Scientist: What surface does the binder cover on this target, the HTH merR-type domain-containing protein from Oceanibaculum indicum?

Colleague: An exposed strand edge, the helices beside it, and part of the sheet face with its loops. The binder lays its first strand along that edge and a helix across the sheet. All structures and outcomes here are computed, and none is measured in an assay.

Scientist: The target sequence is: MAERLNYSGDPTELQKIMRQIRHWTLSDLLHTQGRKHTGTGVSRRYRHFELQKAAILRELSHYGLQIGQFEALDKWLESIGGSARWKAAEEGTRMVFIQLSWGDQMVGFNITVDAPMVASIGLDGSYMHEYDDGTVKEHKGVGVFYSSVVVNLTRLLHRLGTE

The starting binder is: MSENLKYLKYDPNATAPIIKDGPGVYRVEVELAGGKPLAEEKLNHINEKVREEAKEYPDLPDDHLANILGQVVAAELEEIFK

Structure prediction before any mutation:
């Protein structure tokens, strides 16, 4: 797993990645096929989906996210893994985005196709929709979220490979 | 055919996936802290609001509708936990 995430091939980065993977495994954010606690020289085994999760967690770690937010994200990722949108990302047939959003006491998780959901919502949660007959309807929203982080899932999964 | 369109975490009290069961069929589930379900009466009230709001936007793409429904659910959770 760690070698697959070390895109630069830097041995110093490999050790940091190994520590991150250990931390997330012991925190139940990554799930092994065998023992969670291994002795020196005994490797943990992970299914491919866990590699995909680790890649997402690693990208998000650049933002200093709290562990509790990662736990809710893991539950959500488990619910959408293998979905049609997830498979389209794996195949590279659609640009798929994962988005985390924060409000006062709210965290939201979205998966979107073709574009992230930031430009179409507006700061106050309003947006415009054009129907097939050319009519346009405006939804006047009440913004709940103040900020977002976007991950290009399709590009991230392609960097990992499907093997 | 059920899709988890949006997942909300209302910290620390609850989590709420917004689910599409089919064309025009939407619901929310709510799990309280400790894994307990929300009281049925409150859950039914939120789902009534979700269904009513979804009817206002026929043929809206799921991504956009999920965000609208997310705002509805967030407001109801705030009312419950204030």
């Amino acid at each position: 797993m760690a070698e697959r995430l070390n895109y630069s091939g830097d041995p110093t980065e490999l050790q940091k990645i190994m520590r991150q993977i250990r931390h997330w495994t012991l925190s139940d954010l990554l799930h092994t096929q065998g023992r969670k606690h291994t002795g020196t020289g005994v490797s943990r085994r992970y299914r491919h989906f866990e590699l995909q999760k680790a890649a997402i967690l690693r990208e998000l770690s650049h933002y200093g996210l709290q562990i509790g937010q990662f736990e809710a994200l893991d539950k959500w990722l488990e619910s959408i893994g293998g979905s049609a949108r997830w498979k389209a990302a794996e195949e590279g047939t659609r640009m798929v985005f994962i988005q985390l959003s924060w409000g006062d006491q709210m965290v939201g998780f979205n998966i979107t196709v073709d574009a992230p959901m930031v430009a179409s919502i507006g700061l106050d949660g309003s947006y415009m929709h054009e129907y097939d007959d050319g009519t346009v309807k405006e939804h006047k929203g009440v913004g709940v979220f103040y900020s977002s982080v976007v991950v290009n899932l399709t590009r991230l999964l392609h960097r990992l490979g499907t093997e | 055919m059920s899709e988890n369109l949006k997942y909300l975490k209302y910290d620390p009290n609850a989590t709420a996936p917004i689910i599409k069961d089919g064309p025009g069929v939407y619901r929310v589930e709510v799990e309280l802290a400790g894994g307990k379900p929300l009281a049925e009466e409150k859950l039914n009230h939120i789902n009534e609001k979700v269904r009513e709001e979804a009817k206002e936007y026929p043929d809206l793409p799921d991504d956009h509708l999920a965000n609208i429904l997310g705002q509805v659910v967030a407001a109801e959770l705030e009312e419950i936990f204030k």

What does the swap L5M do, in the binder's first strand?

Colleague: Predicted binding is greatly reduced. L5 only grazes the target's R85 and N110, yet with methionine there is no reliable binding arrangement. Such faint contacts don't explain the loss.

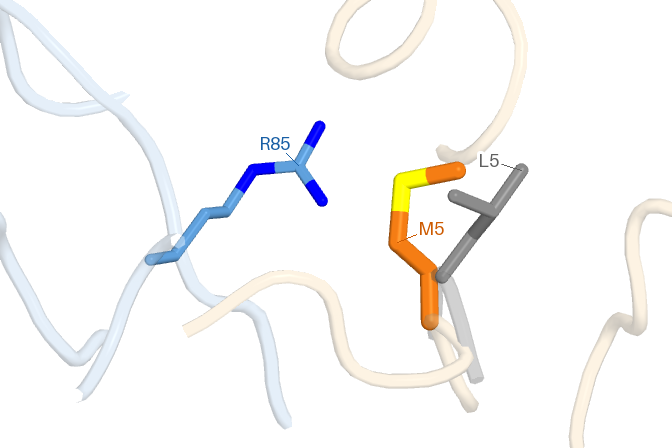
L5M overlaid on the earlier pose near R85, with the old side chain gray, the new one orange and target residues blue. Here and below, any dashes link polar atoms that lie close in one sampled model; some don't hold up in repeat predictions, and the text doesn't count them.

Scientist: What about Y7L, further along the strand?

Colleague: Predicted binding is improved, making this the best design so far. Like tyrosine, leucine rests against the target's W76 and F109 and keeps a backbone hydrogen bond to F109. A smaller, wholly nonpolar side chain may suit that aromatic patch better. The gain comes despite binder E3 losing its salt bridge to target R85.

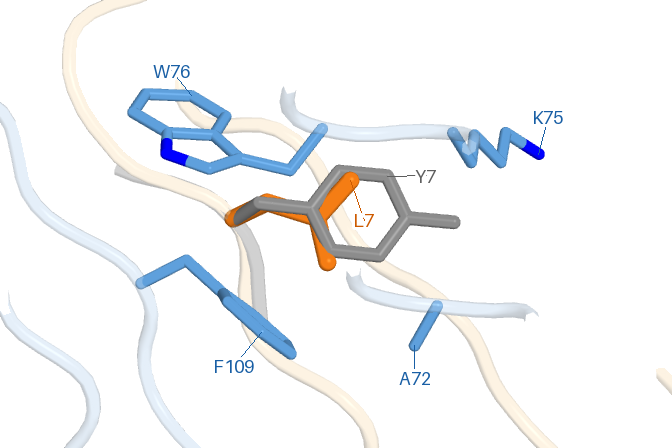
Y7L with target A72, K75, W76 and F109.

Scientist: With L7 in place, how does N4E fare?

Colleague: It sharply reduces predicted binding. The binder's N4, early in the strand, lies against target S79. Glutamate adds length and negative charge, and the complex can no longer be modelled with confidence.

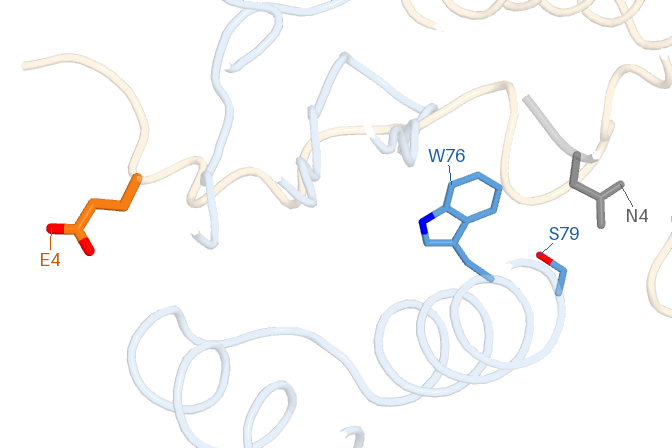
N4E overlaid on the earlier pose, beside target W76 and S79.

Scientist: And the shorter N4D?

Colleague: Again, predicted binding is greatly reduced, with no dependable placement. Aspartate nearly matches asparagine in shape, so length alone can't be the trouble. The neutral amide, which can donate hydrogen bonds, may matter beside target S79.

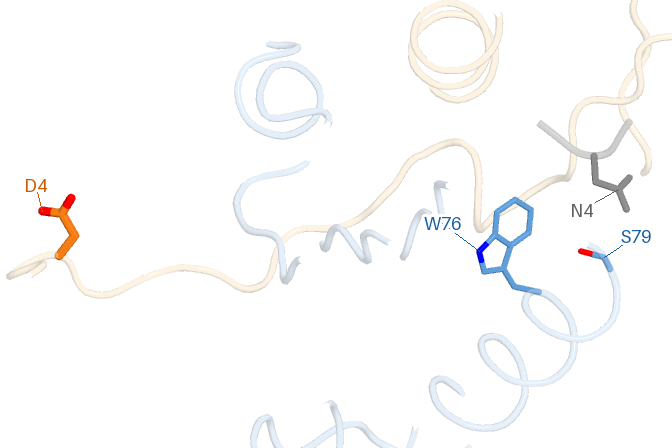
N4D on the earlier pose, with target W76 and S79.

Scientist: What happens with K9I, later in the strand?

Colleague: Predicted binding is reduced. Lysine touches target A72 and pairs its backbone with V107. Isoleucine keeps both and adds Q69 and F109, while binder E3 regains its salt bridge. These extra contacts don't account for the decline, and K9 stays.

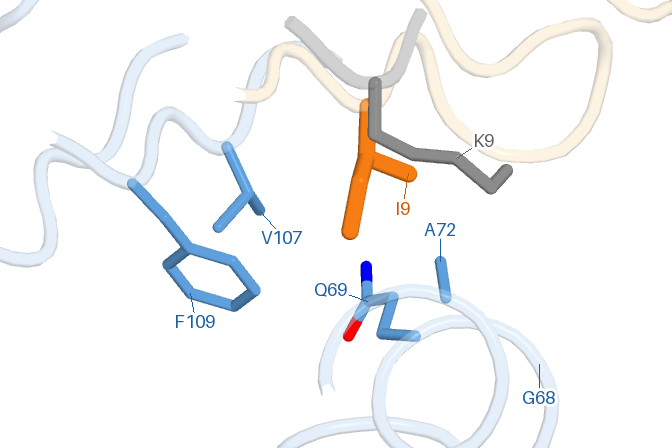
K9I among target G68, Q69, A72, V107 and F109.

Scientist: Back at position 4, what does N4G give?

Colleague: A large reduction in predicted binding, and no trustworthy complex. Glycine removes the side chain that meets target S79 and makes the backbone more flexible. It is uncharged, so the common thread at this position seems to be losing asparagine itself.

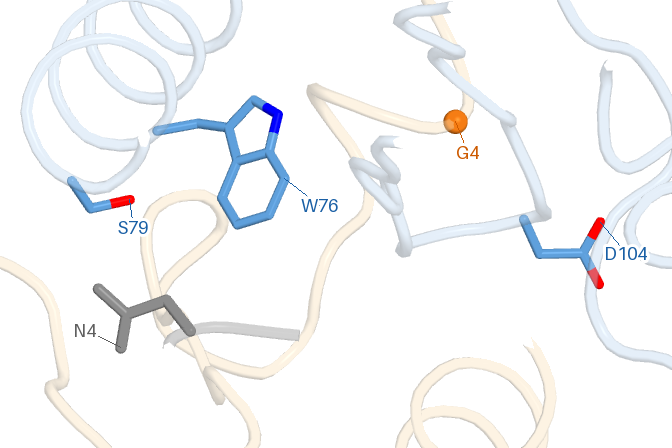
N4G superimposed on the earlier pose, with target W76, S79 and D104.

Scientist: How does L5M behave now that the binder carries L7?

Colleague: Predicted binding is still greatly reduced. L5 has no consistent contact with the target here, yet methionine leaves the binder's placement uncertain. The interface offers no clear reason.

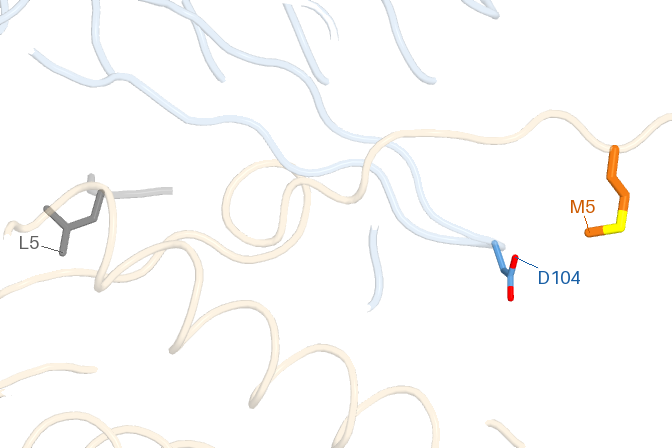
L5M set on the earlier pose, with target D104.

Scientist: What about its neighbor, with K6G?

Colleague: That step reduces predicted binding steeply. Lysine lies against target N110 and hydrogen bonds to it, whereas the glycine variant finds no convincing fit. Removing the side chain probably costs both surface contact and strand stability.

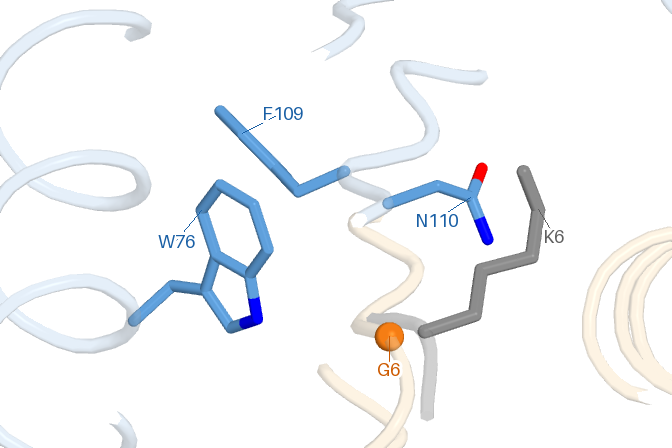
K6G overlaid on the earlier pose, near target W76, F109 and N110.

Scientist: And K6L?

Colleague: Predicted binding is essentially unchanged, so K6 stays. Leucine gives up the hydrogen bond but still touches target N110, and binder D11 gains a backbone hydrogen bond to target Q105. Covering this spot appears to matter more than lysine's charge.

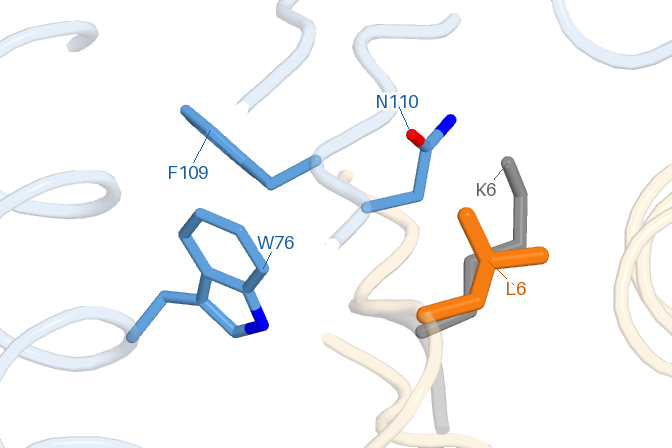
K6L beside target W76, F109 and N110.

Scientist: What comes of L7V?

Colleague: Predicted binding is heavily reduced, with no credible arrangement. Leucine sits against target W76 and F109. Valine is shorter and branches right next to the backbone, so it may fit those rings poorly, even though it generally favors strands.

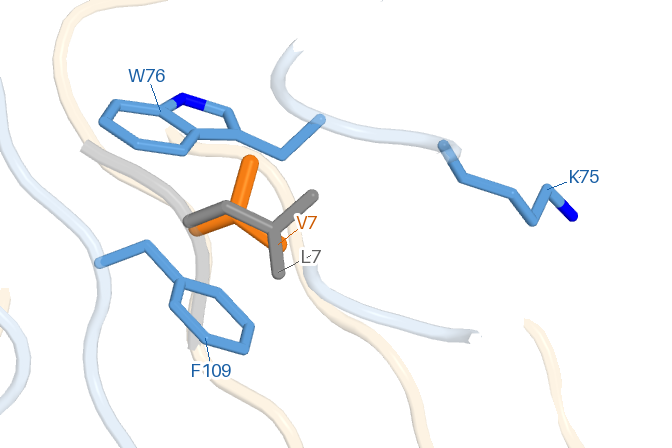
L7V on the earlier pose, with target K75, W76 and F109.

Scientist: How about K6F?

Colleague: This swap improves predicted binding and becomes the best design so far. Where lysine meets only target N110, phenylalanine spreads across G108, F109, N110 and F145. Target G108 has no side chain, which plausibly leaves room for a flat ring. Binder L8 also reaches F145 and E3 bridges to R85, although the Y10 hydrogen bond to target Q105 and the I68 contact with target H139 disappear.

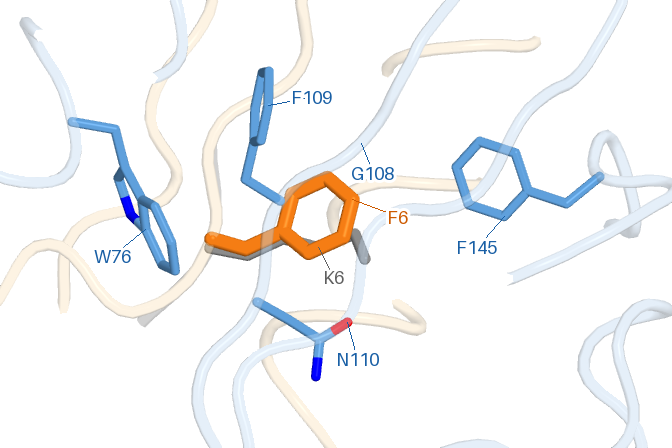
K6F with target W76, G108, F109, N110 and F145.

Scientist: With both F6 and L7 present, what does L5M do?

Colleague: This time predicted binding is about unchanged, and L5 stays. Leucine skims several target residues, including W76 and R85, while methionine settles against R85. Binder N4 loses a hydrogen bond to target S79. Perhaps F6 anchors the strand enough to tolerate methionine, a reminder that a swap's effect depends on its surroundings.

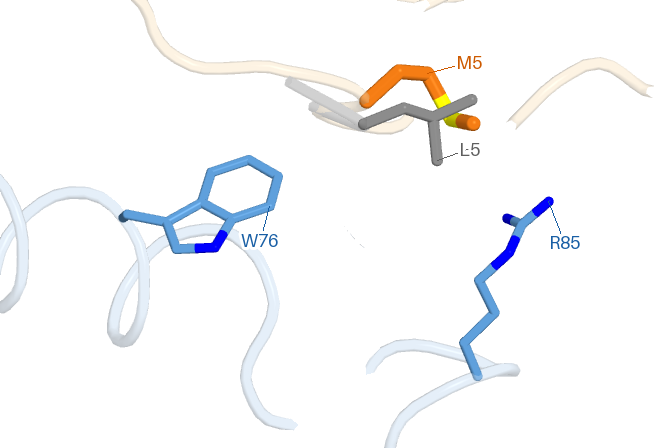
L5M near target W76 and R85.

Scientist: What about A74V, in the binder's second helix?

Colleague: Predicted binding is reduced by a wide margin. Both alanine and valine touch target M106 and V144, but with valine, binder L8 loses target F145 and binder L60 loses target Y127. The extra bulk may disturb a close fit, and valine also suits helices less well.

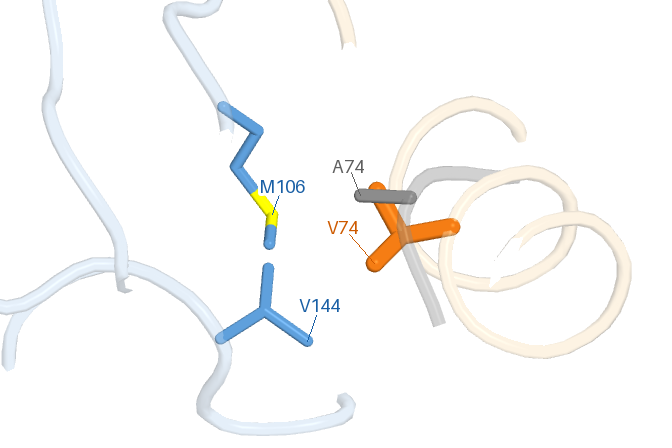
A74V against target M106 and V144.

Scientist: Returning to the strand, how does L7I do?

Colleague: It greatly reduces predicted binding, and the complex becomes uncertain. Leucine here contacts target A72, W76 and F109. Isoleucine is the same size but, like valine, branches beside the backbone. Tyrosine and leucine both branch further out, which suggests that shape is decisive.

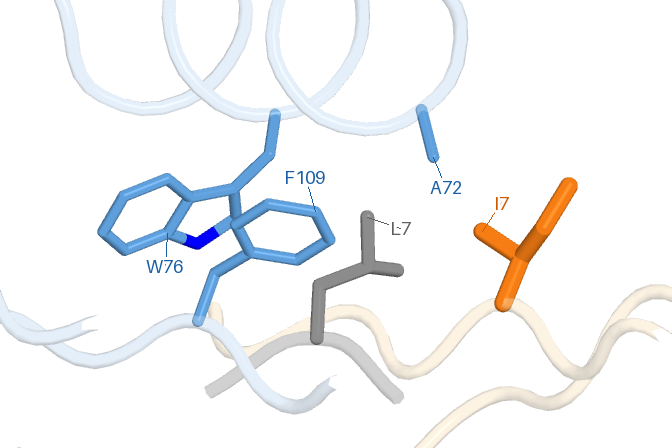
L7I overlaid on the earlier pose, with target A72, W76 and F109.

Scientist: And Q71I, in the second helix?

Colleague: Predicted binding is reduced. Glutamine lies against target V144 and F145, while isoleucine keeps F145 and trades V144 for V142. The target's loops expose backbone groups here, and a flexible amide probably suits them better than a branched hydrocarbon.

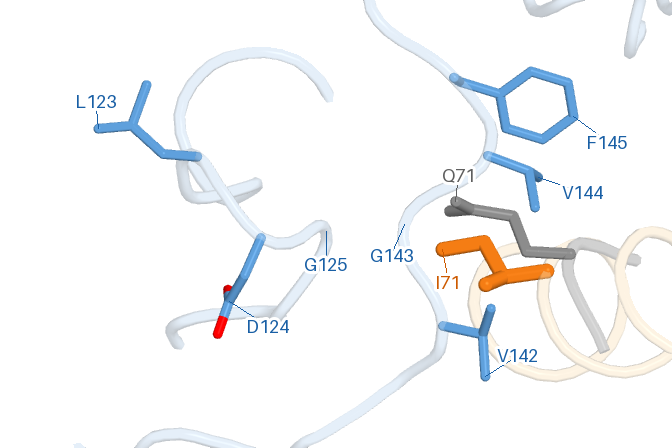
Q71I near the target's G125, V142, V144 and F145.

Scientist: What does Y57N do, in the loop between the binder's helices?

Colleague: Predicted binding is improved, and the swap is kept. Tyrosine simply rests on target H139, whereas asparagine keeps that contact and adds a hydrogen bond. A compact polar group seems a better partner for this histidine.

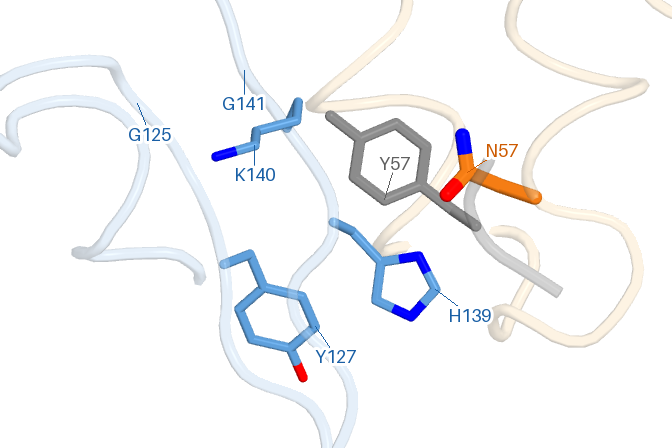
Y57N with target Y127, H139 and K140.

Scientist: Which design comes out best overall?

Colleague: The one carrying Y7L, K6F and Y57N. Its predicted binding is greatly improved over the start, and its interface is modelled with confidence. Its sequence is: MSENLFLLKYDPNATAPIIKDGPGVYRVEVELAGGKPLAEEKLNHINEKVREEAKENPDLPDDHLANILGQVVAAELEEIFK

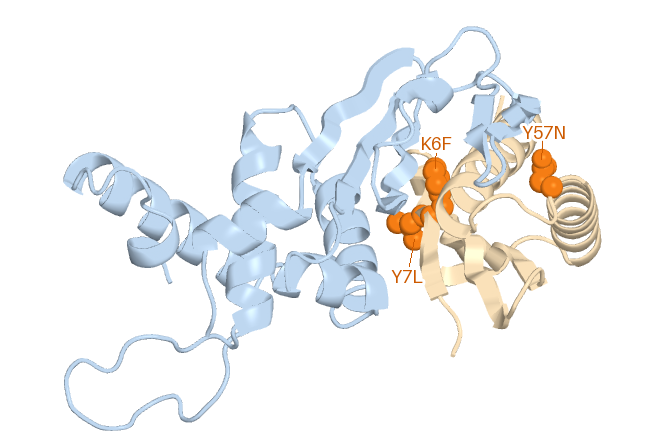
The final complex, target pale blue and binder pale orange, with side chains that differ from the start as orange spheres.

Scientist: So what does this target want from a binder?

Colleague: The predictions favor a strand whose backbone pairs with the target's through binder positions 7, 9 and 11. Along it, they favor asparagine at 4 beside target S79, an aromatic ring at 6 over target G108 and F145, leucine at 7 against target W76 and F109, and lysine over isoleucine at 9.

Across the sheet, they favor a small alanine at 74, asparagine at 57 for target H139, and glutamine at 71, which in the final model hydrogen bonds to the backbone of target G125, V142 and G143.

They argue against glycine at 4 or 6, acids at 4, and valine or isoleucine at 7, as well as isoleucine at 71 and valine at 74. Methionine at 5 is neutral at best. Matching local shape and polarity appears to count for more than simply adding nonpolar contact.